A binder for this site on the DUF4325 domain-containing protein from Leuconostoc must cover greasy and charged groups that lie close together. Loops and short stretches of helix present phenylalanine, proline and leucine alongside aspartates and an arginine. Covering nonpolar surface releases water favorably, but covering a charge is costly unless the charge finds a partner. All structures and binding effects described here are computed predictions, and none has been measured.

The target sequence is: MIVYVHDIVEDSFSPIFGKLLWQEVEKNGNVVRESEITLDFYGIDGFTTLFFNAMFIEIKEKYAKEQALKIIDKIIIKNIGDNDVKTFYRSQRGIKSKIDPENV

The starting design, a minibinder of 85 residues, is: SIDEEIPDTFDRLMVLIFSENPEEYVPKIAELMEELGEKLKKIGKTSSVYQHIKHLLKKLKRRMQRKGSKNEEILKALKELLESI

The two are predicted to dock like this:
Amino acid sequence: MIVYVHDIVEDSFSPIFGKLLWQEVEKNGNVVRESEITLDFYGIDGFTTLFFNAMFIEIKEKYAKEQALKIIDKIIIKNIGDNDVKTFYRSQRGIKSKIDPENV
Amino acid sequence: SIDEEIPDTFDRLMVLIFSENPEEYVPKIAELMEELGEKLKKIGKTSSVYQHIKHLLKKLKRRMQRKGSKNEEILKALKELLESI
Repeated sequence: MIVYVHDIVEDSFSPIFGKLLWQEVEKNGNVVRESEITLDFYGIDGFTTLFFNAMFIEIKEKYAKEQALKIIDKIIIKNIGDNDVKTFYRSQRGIKSKIDPENV
Repeated sequence: SIDEEIPDTFDRLMVLIFSENPEEYVPKIAELMEELGEKLKKIGKTSSVYQHIKHLLKKLKRRMQRKGSKNEEILKALKELLESI
């Protein structure tokens, strides 16, 4: 499945929109069944760790440990600038450490 | 390393600014802005971390100005931070 981030979120800073992004992903399809979940960032930049943390927290809170990690590993980011890539993976590493502190 | 300290300080600042009642944290927000400014001056303008964080601070200022920020003290501190770096 593919989700166009700029069509969903008003800004790249607020945790409210990080949460909204994942809620719209869940409405778009069944994340458990999907082989890949593509987030396309064309037209929007300047994301915070706070934004991505809020997105990942939705996954952590909804799914059991093993399933949450599988869903996170399906996320593909496209059309995203280098600094926002770094921010995304910083947040991803942080949430994975909270989900599974023994294997990070 | 200062490369990780700057993003960490910025993240802590964002948590407070986007909290439910950021006015409760104005002294701590000012402290974090001062800390961030000192670290940014130390790492220097040629660092990619400096340029990235400055870009985010400028976007935050524009966002707060556009939305008619009710937290004038925070916006003032942010303007002062941007002028100092």

The binder meets the target with helices 1 and 3. From helix 1, M14 and F18 rest on target F13, while E4, D8 and D11 pair with target R90. From helix 3, L56, K59 and L60 also lie against F13, and K59 and R63 reach the target's D45 and D11, respectively. Both chains have a D11, so each is identified by its chain. Every trial makes substitutions in the binder and is judged against the template, the best design up to that point.

The first trial is P7L, and the predicted verdict is that it stabilizes binding. Proline at this helix 1 position only grazes target R90, whereas leucine packs against it. Arginine has a hydrocarbon stem beneath its charged tip, so it can accept a nonpolar neighbor, and leucine also suits a helix better than proline does. Either effect could contribute. P7L enters the template.

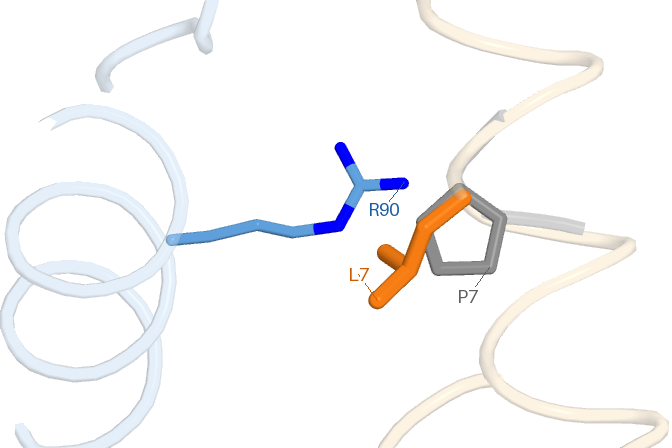
P7L beside target R90, with the old side chain in gray, the new one in orange and target residues in blue. Here and below, any dashes link polar atoms that lie close in one sampled model; some don't hold up in repeat predictions, and the text doesn't count them.

One would expect the D8A variant to bind more weakly than the template. Binder D8, in helix 1, forms a salt bridge with target R90, and alanine makes no lasting contact. The E4 salt bridge and the L7 packing on that arginine disappear too, which suggests that D8 holds R90 in place for its other partners. D8 stays.

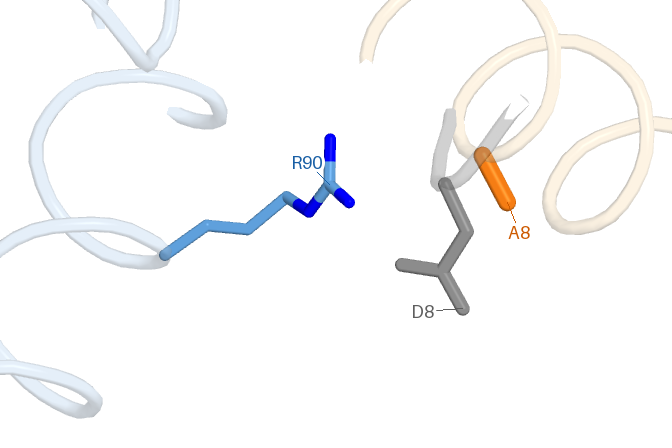
D8A and target R90.

Relative to the template, R63I makes a better predicted binder. The helix 3 arginine lies against target D11 and forms a salt bridge with it. Isoleucine gives up the charge pairing, but still packs on that aspartate and adds contact with target F13. Covering more of the aromatic ring is apparently worth more than this salt bridge, which may be weakened by exposure to water. R63I is carried forward.

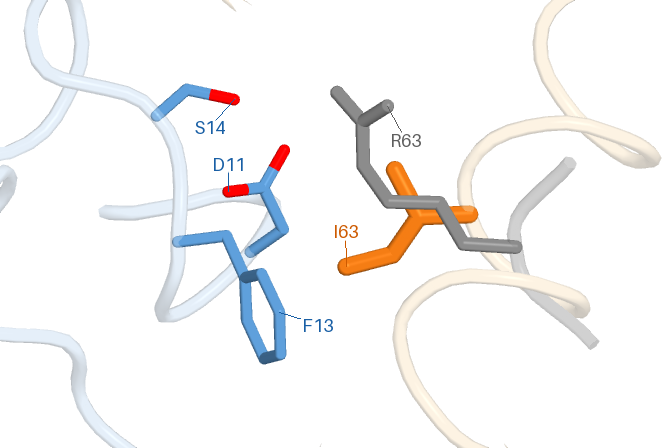
R63I with target D11, F13 and S14.

Consider V15E, which is predicted to leave binding about where it is. Valine and glutamate alike only brush target L50 from helix 1. The position seems peripheral enough for a carboxylate to remain in water, neither gaining a partner nor paying for burial. The template keeps V15.

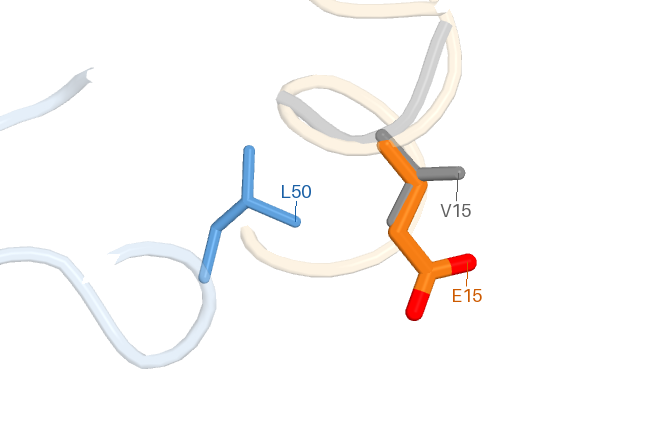
V15E near target L50.

The H55K variant's modelled affinity is lower than the template's. Histidine, in helix 3, makes a glancing contact with target D45. Lysine could in principle pair with that aspartate, yet it settles on no target residue. A flexible chain may simply prefer the solvent, so an opposite charge nearby does not guarantee a salt bridge. The substitution is dropped.

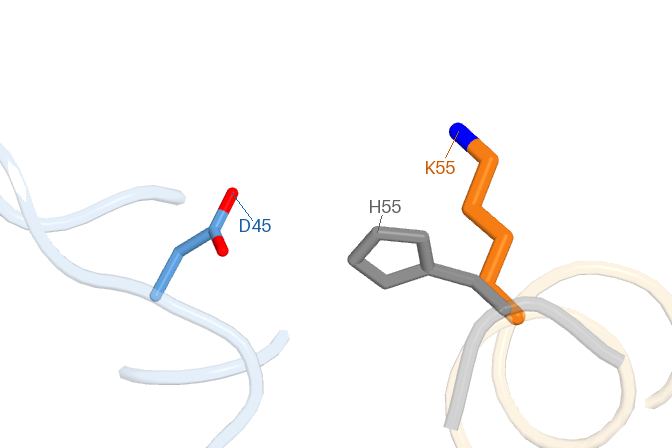
H55K near target D45.

Carrying K67R, the binder is predicted to bind much like the template. In the template, this helix 3 lysine forms a salt bridge with target D11 and a hydrogen bond to target S14. Arginine keeps the salt bridge and loses the hydrogen bond, suggesting that the positive charge matters more than the exact group bearing it. K67 remains.

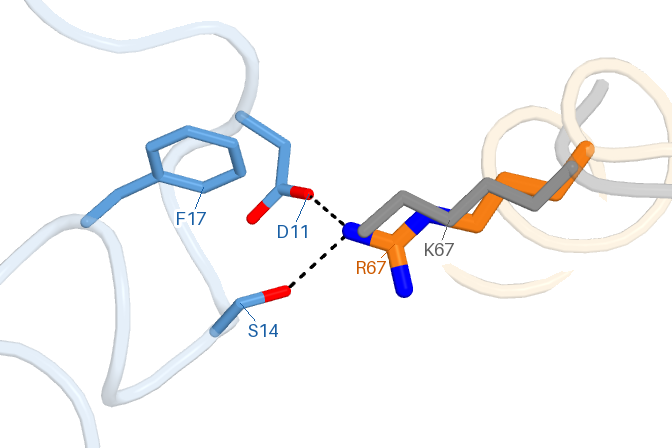
K67R with target D11, S14 and F17.

The next trial combines L7E and D11P in helix 1, and the computed verdict is strongly destabilizing for binding. Glutamate replaces leucine's packing with salt bridges to target K86 and R90, plus a hydrogen bond to R90 involving the backbone. Meanwhile binder D11, which packs on target T49, hydrogen bonds to it and pairs with R90, becomes a proline that scarcely reaches T49. Lost polar contacts and a helix disturbed by proline are plausible causes, though the two substitutions cannot be judged separately. Neither is kept.

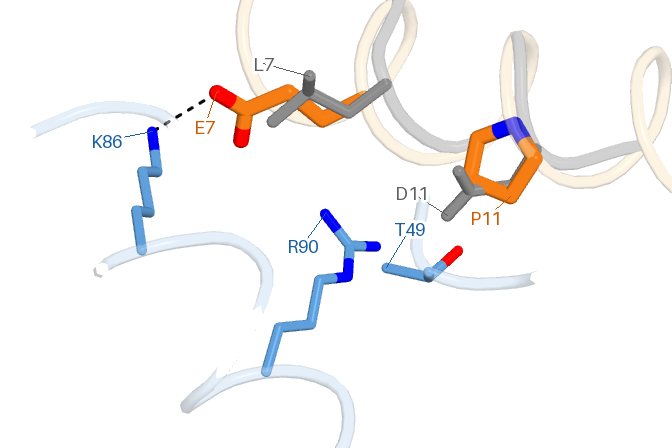
L7E and D11P with target T49, K86 and R90.

One would expect a variant with E24K and I63Y to bind far more weakly than the template. Position 24, in helix 2, has no steady contact with the target under either charge. At position 63, tyrosine only skims target D11 and F13, where isoleucine sits snugly, and binder L56 loses its hold on F13. The large ring probably crowds the packing there, although an indirect effect of E24K cannot be excluded. The template is unchanged.

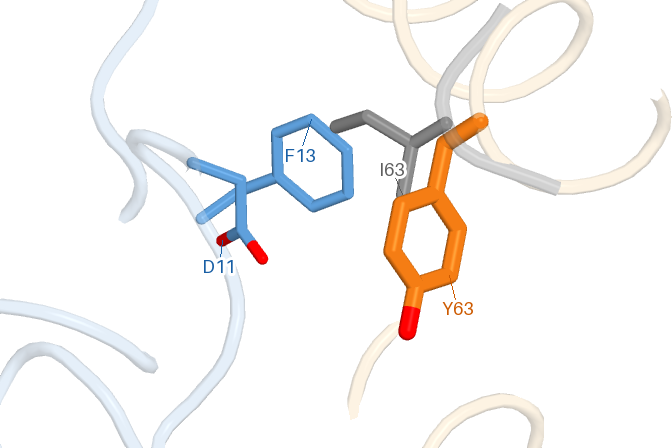
I63Y with target D11 and F13.

Relative to the template, V15Y with L56D makes a far poorer predicted binder. The model finds no reliable docking arrangement, so no new contacts can be assigned. In the template, V15 is marginal, while L56 in helix 3 lies against target F13 and G46. A carboxylate would be poorly solvated there, making L56D the likelier culprit, but the bulky tyrosine may contribute. Both are discarded.

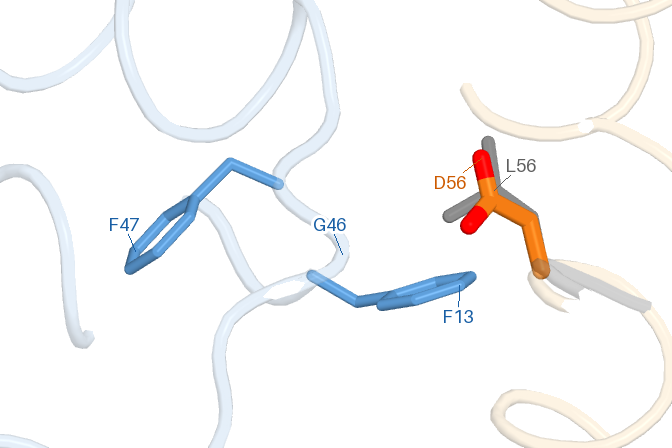
L56D with target F13, G46 and F47, with the variant laid onto the earlier design's pose.

Consider K59Y, which is predicted to worsen binding greatly. In the template this helix 3 lysine packs on target F13, forms a salt bridge with target D45 and donates a hydrogen bond to the D45 backbone. Tyrosine preserves only the packing. Lysine seems well matched to this boundary between nonpolar and acidic surface, because its stem serves the ring and its tip serves the aspartate. K59 stays.

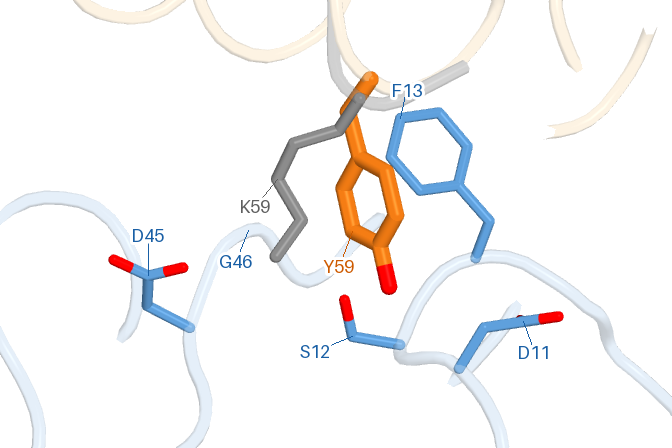
K59Y with target D11, S12, F13, D45 and G46.

For the L60F variant, computed affinity is lower than for the template. Both leucine and phenylalanine pack on target F13 from helix 3, so the contacts do not explain the decline. The larger, rigid ring may fit less comfortably among its neighbors. L60 is retained.

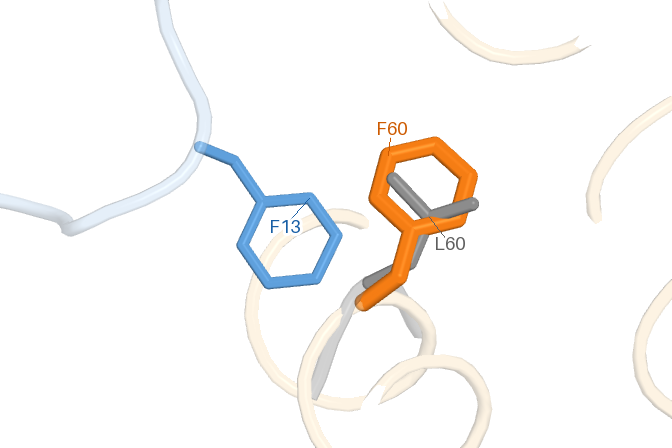
L60F beside target F13.

Carrying F18A, the binder is expected to bind far worse than the template. The helix 1 phenylalanine spans target F13, S14, P15 and L50, while alanine's methyl group merely grazes P15 and L50. Binder I63 also loses its packing on target D11. The ring evidently fills a broad, largely nonpolar patch and may help seat helix 3 as well. F18 stays.

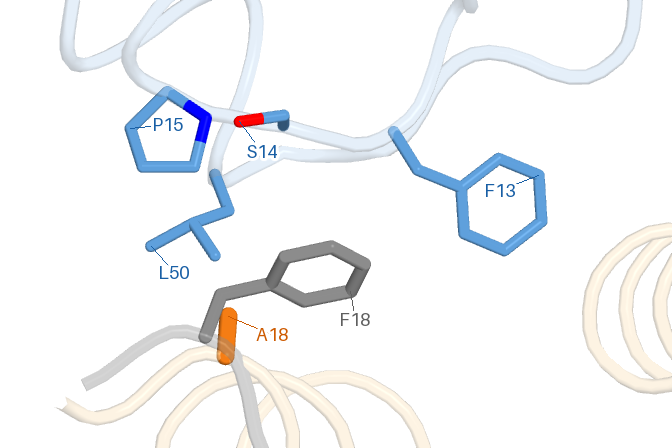
F18A with target F13, S14, P15 and L50.

The next trial pairs H55F with L78V, and the predicted verdict is stabilizing for binding. Where histidine hardly reaches target D45, phenylalanine packs against both D45 and G46. Glycine has no side chain, so it leaves a stretch of backbone on which a flat ring can lie. Position 78, in helix 4, has no steady target contact before or after. H55F is thus the more plausible source of the gain, though it is not tested alone. Both substitutions enter the template.

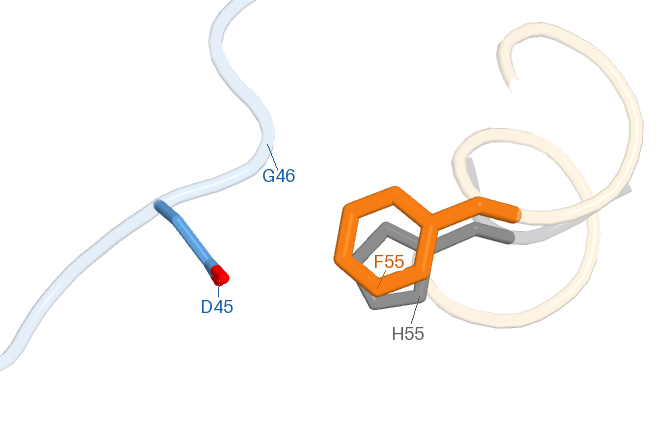
H55F with target D45 and G46.

One would expect the variant with H52Y and F55Y, both in helix 3, to bind more weakly than the new template. Position 52 packs on target N83 as either residue. Y55 stays against target D45 and gains a hydrogen bond to it, but loses the G46 contact, and binder L7 no longer packs on target R90. The hydroxyl may pull the ring away from the glycine, though H52Y could share responsibility. Neither is adopted.

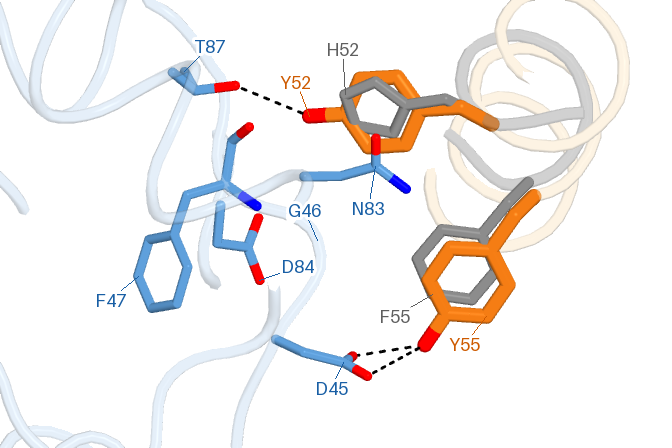
H52Y and F55Y with target D45, G46, F47, N83, D84 and T87.

Relative to the template, E4P with F18L gives a much poorer predicted binder. E4 has only a faint contact with target R90 in this template, and proline has none. L18 still meets target F13 but falls short of S14, P15 and L50. Binder V15 now packs on L50, while M14 loses target T48 and I63 loses target D11. The resemblance to F18A suggests that position 18 needs the breadth of a ring, although the proline may also do harm. Both are set aside.

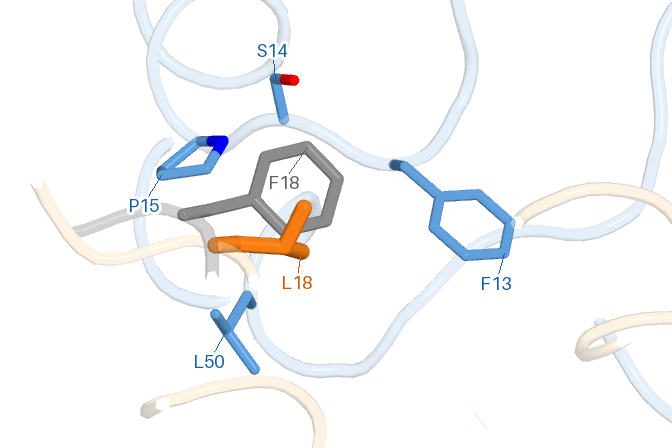
F18L with target F13, S14, P15 and L50.

Consider D11T with L56Y, which is predicted to weaken binding severely. No dependable pose emerges. Threonine lacks the charge with which binder D11 pairs with target R90, and may not reproduce its hydrogen bond to target T49. Tyrosine may be too large for leucine's place against target F13 and G46. Either could be responsible, and the template stands.

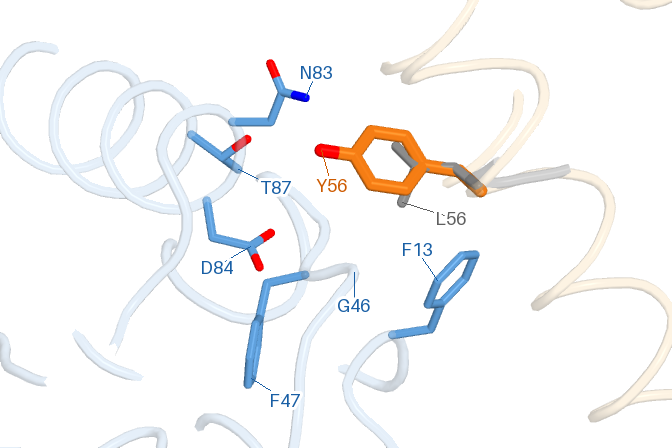
L56Y with target F13, G46, F47, N83, D84 and T87, with the variant laid onto the earlier design's pose.

With L56E, modelled affinity is far lower than the template's. Again the binder cannot be placed with confidence, and here a single substitution is responsible. Glutamate presumably cannot shed its water to lie against target F13 and G46 as leucine does. Together with the variants containing aspartate or tyrosine here, this points to a need for a nonpolar side chain of moderate size. L56 stays.

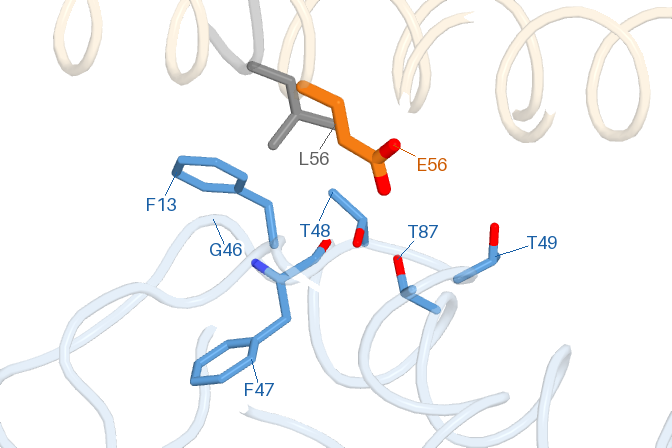
L56E with target F13, G46, F47, T48, T49 and T87.

The best design overall carries P7L, R63I, H55F and L78V. It is predicted to bind far better than the starting design, and its interface is modelled with confidence.

Its sequence is: SIDEEILDTFDRLMVLIFSENPEEYVPKIAELMEELGEKLKKIGKTSSVYQHIKFLLKKLKRIMQRKGSKNEEILKAVKELLESI

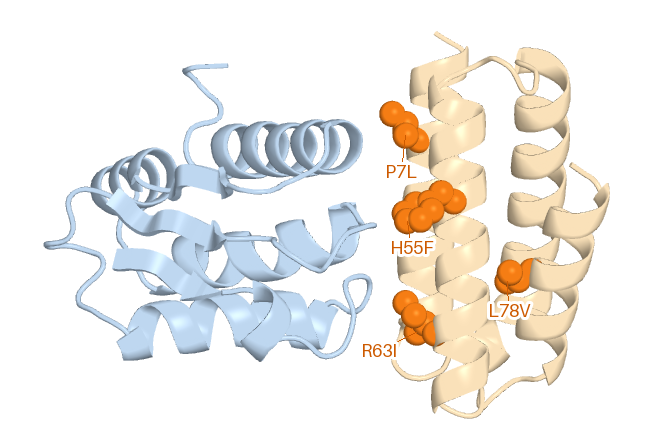
The whole final complex, with the target in pale blue, the binder in pale orange and the side chains that differ from the start as orange spheres.

The predictions favor a binder that surrounds target F13 with closely fitted nonpolar side chains: M14, L56, L60 and I63, together with a broad ring at position 18 that also covers target S14, P15 and L50. They also appear to favor phenylalanine at position 55, lying over target D45 and G46. Around this center, charges belong where they have steady partners. Binder D8 and D11 pair with target R90 while L7 packs against it, and binder D11 also hydrogen bonds to target T49. Lysine at position 59 bridges target F13 and D45, and either lysine or arginine at position 67 serves target D11.

The predictions argue against putting an acid at position 56, shrinking F18, or removing the charge from D8 or K59. Replacing the fitted side chains at positions 56, 59, 60 and 63 with aromatic rings also fares poorly, although at 56 and 63 the evidence comes from paired substitutions. An added salt bridge or hydrogen bond is no assurance of improvement: the favored design keeps the nonpolar center snug and its established charge pairs intact.